Nanobody substitutions against 6-carboxy-5,6,7,8-tetrahydropterin synthase

The target is the bacterial enzyme 6-carboxy-5,6,7,8-tetrahydropterin synthase, and the binder is a nanobody, numbered sequentially rather than by an antibody scheme. All structures and outcomes here are computed, not measured.

Target sequence: MLLLTKKTRFCCSHTLRKKEWNDQKNFEVFGQCSNLHGHNYILEVTVRGDINDESGMIINLNTVGKIVNEKIVNVIDHTNLNTDIPAFTDRVPTLENMVMVFWDWLEQALPPGTLAKLTLYETENNKIEYTKE

Starting nanobody: QVQLVESGGGLVQAGGSLRLSCAASESLSSFEIIGWFRQAPGPEREFVATIIRSLGGEYYRNSVKGRFTISRDNAKNTVYLQMNNMKPEDTAVYYCAAKLPVPIGYIGGDFYWGQGTQVTVSS

Folding the sequences together gives this model.
């Protein structure tokens, strides 16, 4: 099985907190992440499929790059997730929730069955991988 | 440089209605995000209603769904916020804001903001 990965970058800020909790409980659960902060994220979008007999490609990487730019970077880059992005007004913008929201946006834009995995780095040392299985 | 000019703010009784307008200096189709944010006395602005081009829709903060409607007139480069059944907690400075798409290989910029218009809902 062939896997093809497109890497992209964006930055955004967030606060990890639940509105149902007071400041003390939010700090106890999220620590310093309960204060406004940001990351330079790296998103790797991994797709799969059969090689097209005419082109020799699974999918054109430029097409994947355009879709990822339109659905993720155009929307998210240079925003505050908590205050600016509807998906995160009532959802804590954790790395876990971010990658699942991005999965939903990309899955709707890519051909069915094409999206294999998302990998989202918030630092060089911290990443999450998401597959729908 | 993108310029956004709000109008239509003012004082309204609880349960009343107001309509805000935002005239943009550019075609509305040039924006990835355009819409309305608000800031009450306090630390942060919050989104109220936005149109997000690449996600294909109009988005509303849960507390205003069913009461507020965002709309646009592309010929006039104008975005509207119809605010019905207003509540005292809707009292805030309302800002029009817009964000451009980010070309591949470029770094995005922040939102452009209007000067704001005061909306006050009295009991």
């Amino acid at each position: 099985m062939l896997l093809l990965t497109k890497k992209t970058r964006f930055c955004c800020s967030h606060t990890l907190r639940k509105k149902e909790w007071n400041d003390q409980k939010n700090f106890e659960v999220f620590g310093q992440c309960s204060n406004l902060h940001g990351h330079n994220y790296i998103l790797e979008v991994t797709v799969r499929g059969d090689i097209n007999d005419e082109s020799g490609m699974i999918i054109n990487l430029n097409t994947v790059g355009k879709i990822v730019n339109e659905k993720i970077v155009n929307v998210i880059d240079h925003t505050n997730l908590n205050t600016d992005i509807p998906a995160f007004t009532d959802r804590v913008p954790t790395l876990e929730n971010m990658v699942m929201v991005f999965w939903d946006w990309l899955e709707q834009a890519l051909p069915p069955g094409t999206l294999a995995k998302l990998t989202l780095y918030e630092t060089e040392n911290n990443k999450i991988e998401y597959t729908k299985e | 440089q993108v310029q956004l000019v709000e109008s239509g703010g003012g004082l309204v009784q609880a349960g009343g209605s107001l309509r805000l307008s935002c005239a943009a200096s550019e075609s509305l189709s040039s924006f990835e995000i355009i819409g309305w944010f608000r800031q009450a006395p306090g630390p942060e602005r919050e989104f109220v209603a936005t149109i997000i081009r690449s996600l294909g829709g109009e988005y509303y903060r849960n507390s205003v769904k069913g009461r507020f409607t965002i709309s646009r007139d592309n010929a006039k480069n104008t975005v509207y916020l119809q605010m019905n059944n207003m509540k005292p907690e809707d009292t805030a400075v309302y800002y029009c804001a817009a964000k451009l798409p980010v070309p591949i290989g470029y770094i995005g910029g922040d939102f452009y903001w209007g000067q704001g218009t005061q909306v006050t809902v009295s009991s």

The site spans helical and loop residues from target Gly65 to Asp90, along with Lys19 and Trp105. The nanobody meets it with its three binding loops, CDR1 to CDR3, and part of its framework. Each variant is built from and compared with the template, the best design so far.

1. Q: Does the Leu55Ile/Tyr59Ser/Asp110Glu variant hold the target as well as before? A: No, it is predicted to hold less well. In the template's CDR2, Leu55 rests against target Val75 and Trp105, and Tyr59 against target Pro86. The variant sits differently, with both replacements on target Pro111, while CDR3 position 110 loses its faint contact with target His78. Branching one side chain and shrinking the other may spoil the hydrophobic fit.

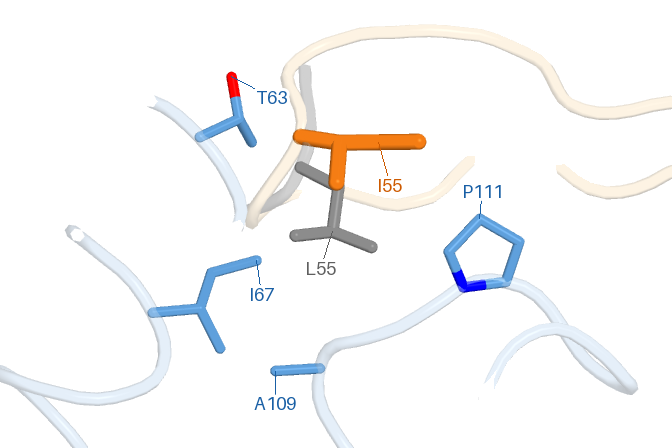
Overlay of Leu55Ile near target Ile67 and Pro111, with the old side chain gray, the new one orange and target residues blue. Here and below, any dashes link polar atoms that lie close in one sampled model; a bond that most other predictions lack is treated as absent in the text.

2. Q: Is Ile33Tyr/Leu55Ile/Phe111Tyr an upgrade? A: No, a predicted downgrade. The binder again shifts. CDR1 Tyr33 hydrogen-bonds to the backbone of target Glu107 and Leu110, where isoleucine had grazed target Val75. Binder Ile55 moves to target Ile67, and CDR3 position 111 leaves target Asp84. The new bonds apparently do not repay the lost packing.

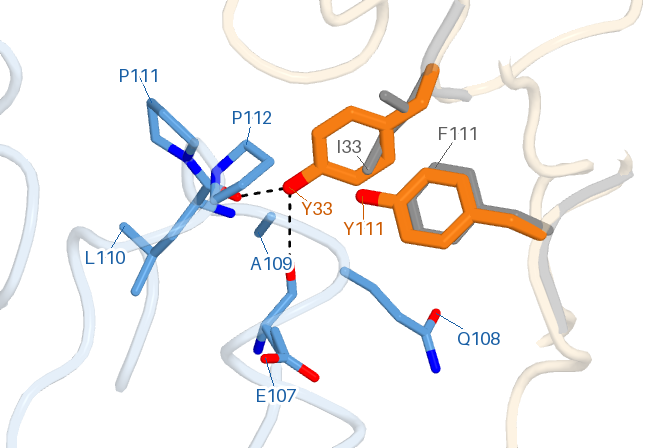
Overlay of Ile33Tyr and Phe111Tyr near target Glu107, Leu110 and Pro112.

3. Q: Is Lys99Glu/Pro101Glu/Ile107Val a gain or a loss for binding? A: Seemingly a large loss, with no reliable pose predicted. In the template's CDR3, Lys99 hydrogen-bonds to the backbone of target Asn74 and Asp77, while Pro101 and Ile107 make only glancing contacts. Glutamate cannot donate those bonds, and two new acids probably suit this acidic surface poorly.

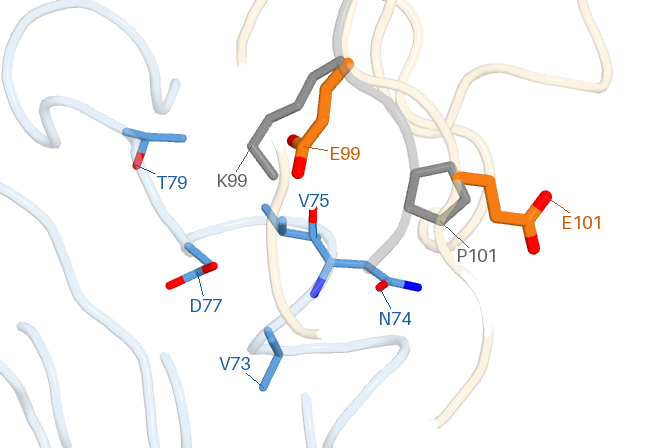
Overlay of Lys99Glu and Pro101Glu near target Asn74, Asp77 and Thr79.

4. Q: Would you expect Thr50Arg/Ser54Met/Pro103Gly to help engagement? A: No, it should hinder it badly, and no dependable placement emerges. The template's CDR2 Ser54 hydrogen-bonds to the backbone of target Glu70, which a methionine side chain cannot do. Arginine at binder position 50 might also crowd target Pro86, and glycine at 103 could loosen CDR3.

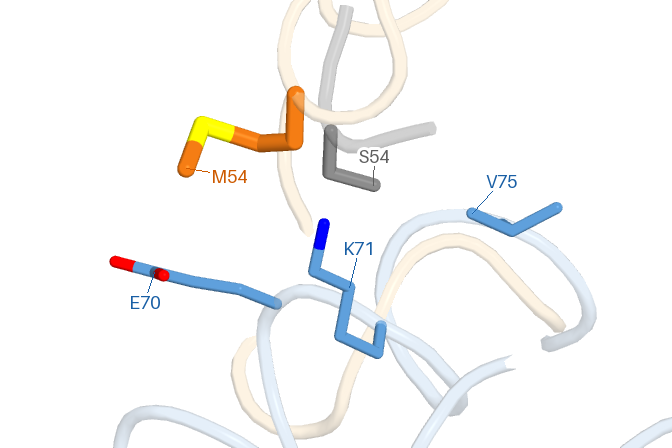
Overlay of Ser54Met near target Glu70, Lys71 and Val75.

5. Q: Does Gly108Leu/Gly109Asn strengthen the binder's hold? A: No, predicted binding gets far weaker, and the pose is uncertain. The template's Gly108 makes backbone hydrogen bonds with target Asp77 and His78, which its Gly109 only brushes. Such a close approach by CDR3 may leave no room for a side chain at 108, though neither substitution is tested alone.

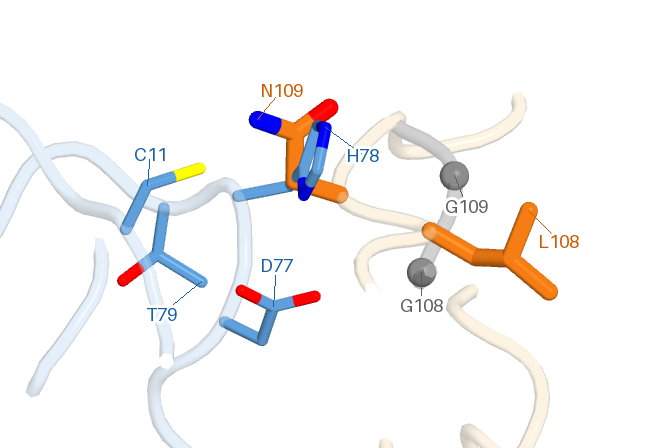
Overlay of Gly108Leu and Gly109Asn near target Asp77, His78 and Thr79.

6. Q: Does Glu32Tyr/Tyr59Ile/Gly109Gln strengthen, weaken or preserve binding? A: It weakens it sharply, by this estimate, leaving no trustworthy pose. The template's CDR1 Glu32 lies against target Asn74, where a ring may be too bulky. Removing the binder's Tyr59 ring from target Pro86 could matter just as much.

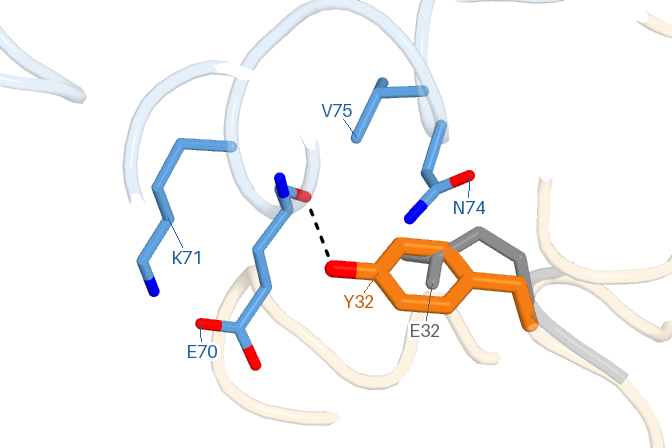
Glu32Tyr near target Glu70, Lys71, Asn74 and Val75.

7. Q: Does the Glu32Asp/Tyr59Phe variant hold on as well as before? A: No, it is predicted to hold far less well, with no settled pose. The binder loses just a methylene beside target Asn74 and a hydroxyl from the ring on target Pro86. The template's contacts do not explain so large an effect.

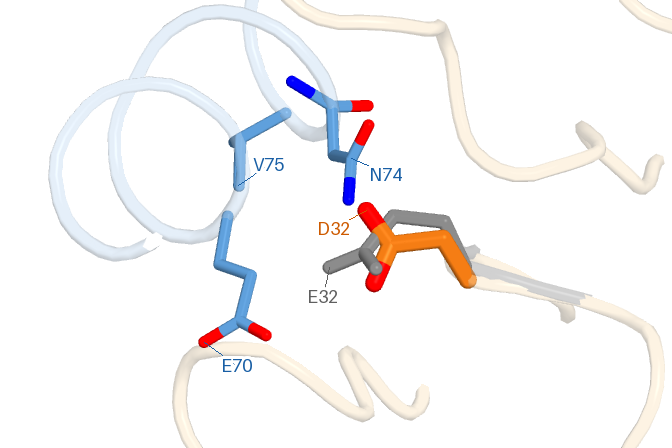
Overlay of Glu32Asp near target Glu70, Asn74 and Val75.

8. Q: Is Glu32Gln/Glu58Asp an upgrade? A: Yes, a predicted upgrade. Binder Gln32 still rests on target Asn74 and adds a hydrogen bond to the backbone of target Glu70. An amide can donate that bond and removes a negative charge near the acid, which plausibly helps. CDR2 position 58 has no lasting contact before or after. Binder Pro101 and Ile104 also gain packing, on target Asn74 and Gly65 respectively. This variant becomes the template.

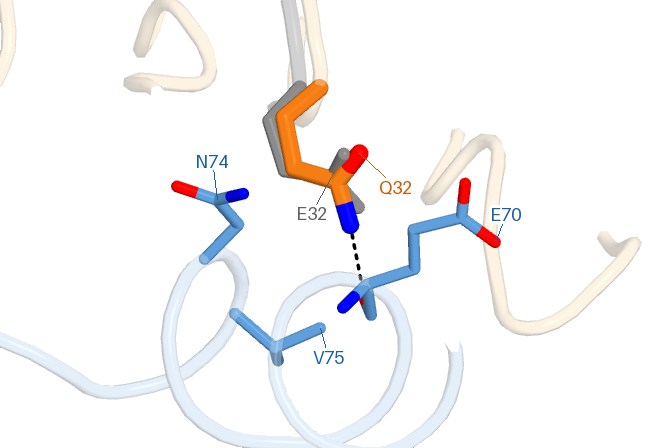
Glu32Gln near target Glu70, Asn74 and Val75.

9. Q: Is Gln32Ser/Pro101Arg/Asp110Arg a gain or a loss? A: A gain, as modelled. Binder Ser32 hydrogen-bonds to the backbone of target Asn74 instead of Glu70. In CDR3, Arg101 forms a salt bridge with target Glu70, where proline had leaned on target Asn74, and Arg110 makes no stable contact. The charge pair is a likely contributor, though it is not isolated. All three substitutions carry forward.

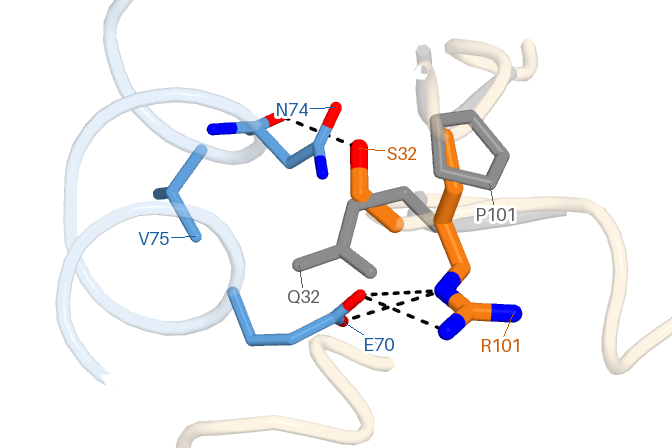
Gln32Ser and Pro101Arg near target Glu70, Asn74 and Val75.

10. Q: Would you expect Arg53Gln/Ile107Phe to help engagement? A: No, predicted engagement is about the same. CDR2 position 53 makes no regular contact as either residue, and CDR3 position 107 gives up only a light touch on target Asp77 and His78. Little seems at stake, and the template stays.

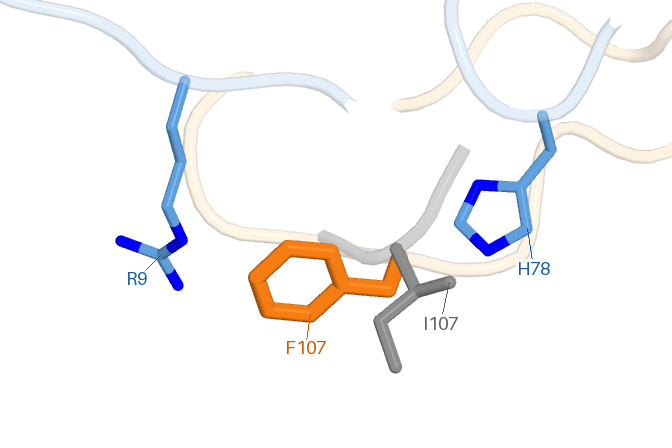
Ile107Phe near target Arg9 and His78.

11. Q: Does Ser29Asp/Ile107Phe strengthen the hold? A: No, computed binding stays roughly where it was. CDR1 position 29 remains out of steady contact. Binder Phe107 lies against target Arg9 this time, but the extra contact brings no evident benefit, and the template is kept.

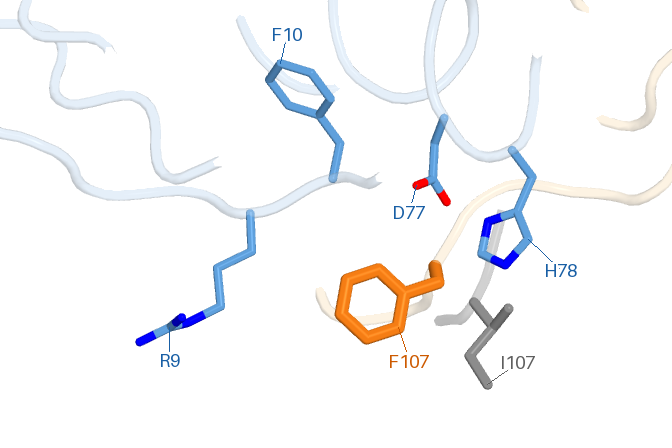
Ile107Phe near target Arg9, Phe10, Asp77 and His78.

12. Q: What is your estimate for Thr50Asp/Tyr59Asn/Ile104Phe? A: Predicted binding weakens greatly, and no convincing pose remains. The template's CDR3 Ile104 fits against target Gly65, Lys66 and Asn69, where a ring may fit badly. Both CDR2 substitutions also put more polar groups beside the nonpolar target Pro86.

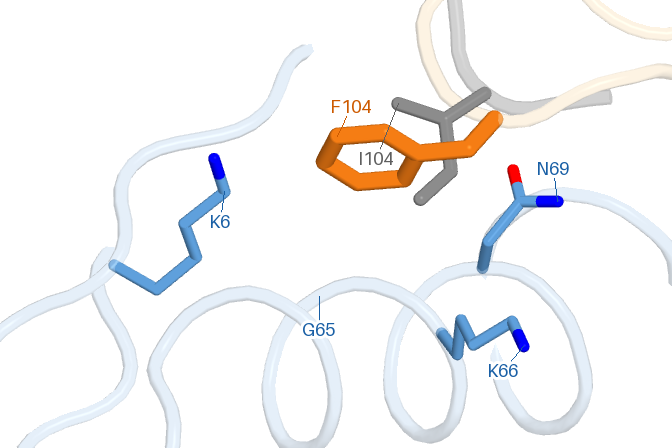
Ile104Phe near target Gly65, Lys66 and Asn69.

13. Q: Does the Lys99Tyr/Val102Thr/Ile107Tyr variant hold on as well as before? A: No, the predicted hold is much poorer and the placement unreliable. Tyrosine lacks the flexible, charged tip that binder Lys99 offers the backbone of target Asn74 and Asp77. That seems the likeliest cause, since binder Val102 bonds to target Asn69 and Asn74 through its backbone, which threonine retains, and position 107 has already tolerated a ring.

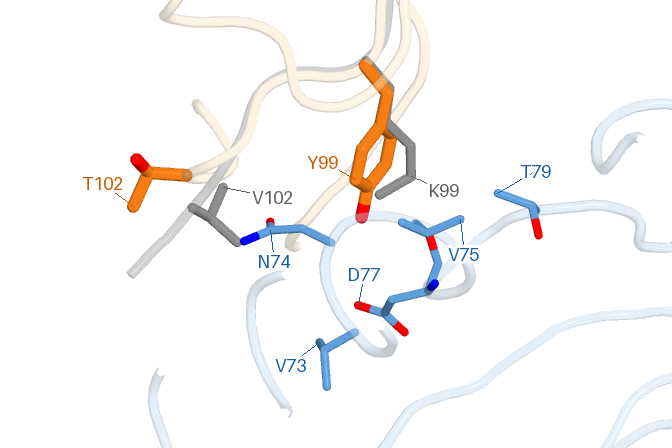
Overlay of Lys99Tyr and Val102Thr near target Val73, Asn74 and Asp77.

14. Q: Is Ile33Thr/Leu100Lys/Arg101Gln an upgrade? A: No, a large predicted downgrade, in a different pose. Binder position 33 trades packing on target Val75 for a hydrogen bond to the backbone of target Gln108, which binder Lys100 also grazes. Binder Gln101 loses the salt bridge to target Glu70. Giving up a hydrophobic contact and a charge pair together may unseat the nanobody.

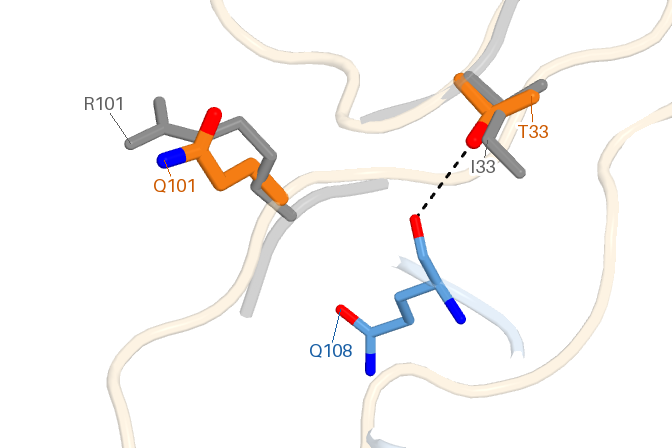
Overlay of Ile33Thr and Arg101Gln near target Gln108.

15. Q: Is Arg53Gln/Gly56Asp/Gly109Leu a gain or a loss? A: A predicted gain. CDR2 position 56, previously without steady contact, now forms a salt bridge with target Lys71, and binder Ser54 adds a hydrogen bond to target Glu70. Binder Lys99 loses its bond to target Asn74 but keeps the one to Asp77. Binder Gln53 and Leu109 make no lasting contact, so Asp56 is the likeliest source of the gain, and glycine appears dispensable at 109. All three are kept.

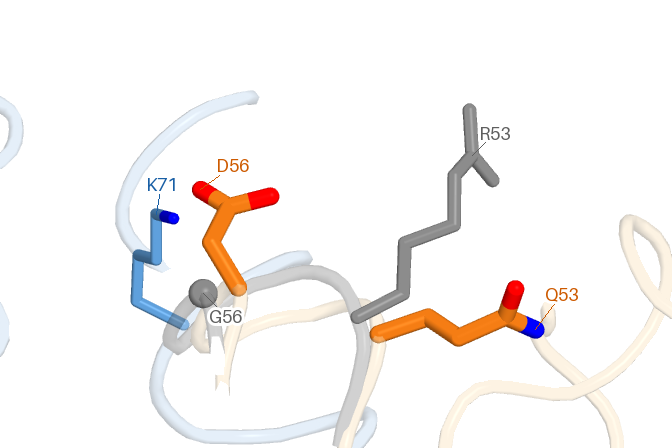
Gly56Asp and Arg53Gln, with target Lys71.

Variant 15 is the best design overall, predicted to bind far better than the start and with a confidently modelled interface. Relative to the start, it carries Glu32Ser/Arg53Gln/Gly56Asp/Glu58Asp/Pro101Arg/Gly109Leu/Asp110Arg.

Final nanobody: QVQLVESGGGLVQAGGSLRLSCAASESLSSFSIIGWFRQAPGPEREFVATIIQSLDGDYYRNSVKGRFTISRDNAKNTVYLQMNNMKPEDTAVYYCAAKLRVPIGYIGLRFYWGQGTQVTVSS

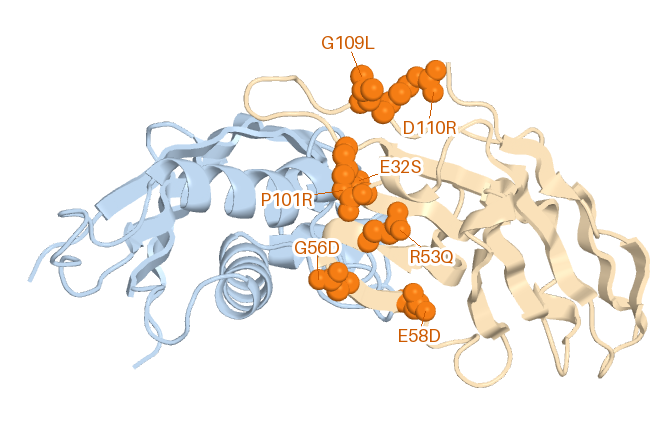
The whole final complex, with the target pale blue, the binder pale orange and side chains that differ from the start as orange spheres.

The predictions favor matching the target helix's charges, with binder Arg101 opposite target Glu70 and binder Asp56 opposite target Lys71. They also favor a neutral hydrogen-bond donor at binder position 32, a small hydroxyl at 54, and lysine at 99 to reach the target backbone. CDR3 stays close through backbone bonds from Val102 and Gly108.

The favored packing puts binder Ile33, Ile52 and Leu55 on target Val75, binder Tyr59 on target Pro86, and binder Ile104 against the helix at target Gly65. Binder Phe37 and Phe111 meet target Asp84, and framework Phe47 meets target Thr83, Pro86 and Thr89. Binder positions 29, 53 and 107 appear more forgiving.

The predictions argue against replacing binder Ile33, Leu55, Tyr59 or Lys99, adding bulk at 54, 104 or 108, and placing acids in CDR3 near target Glu70 and Asp77. Because every variant combines substitutions, these preferences remain inferences about individual positions.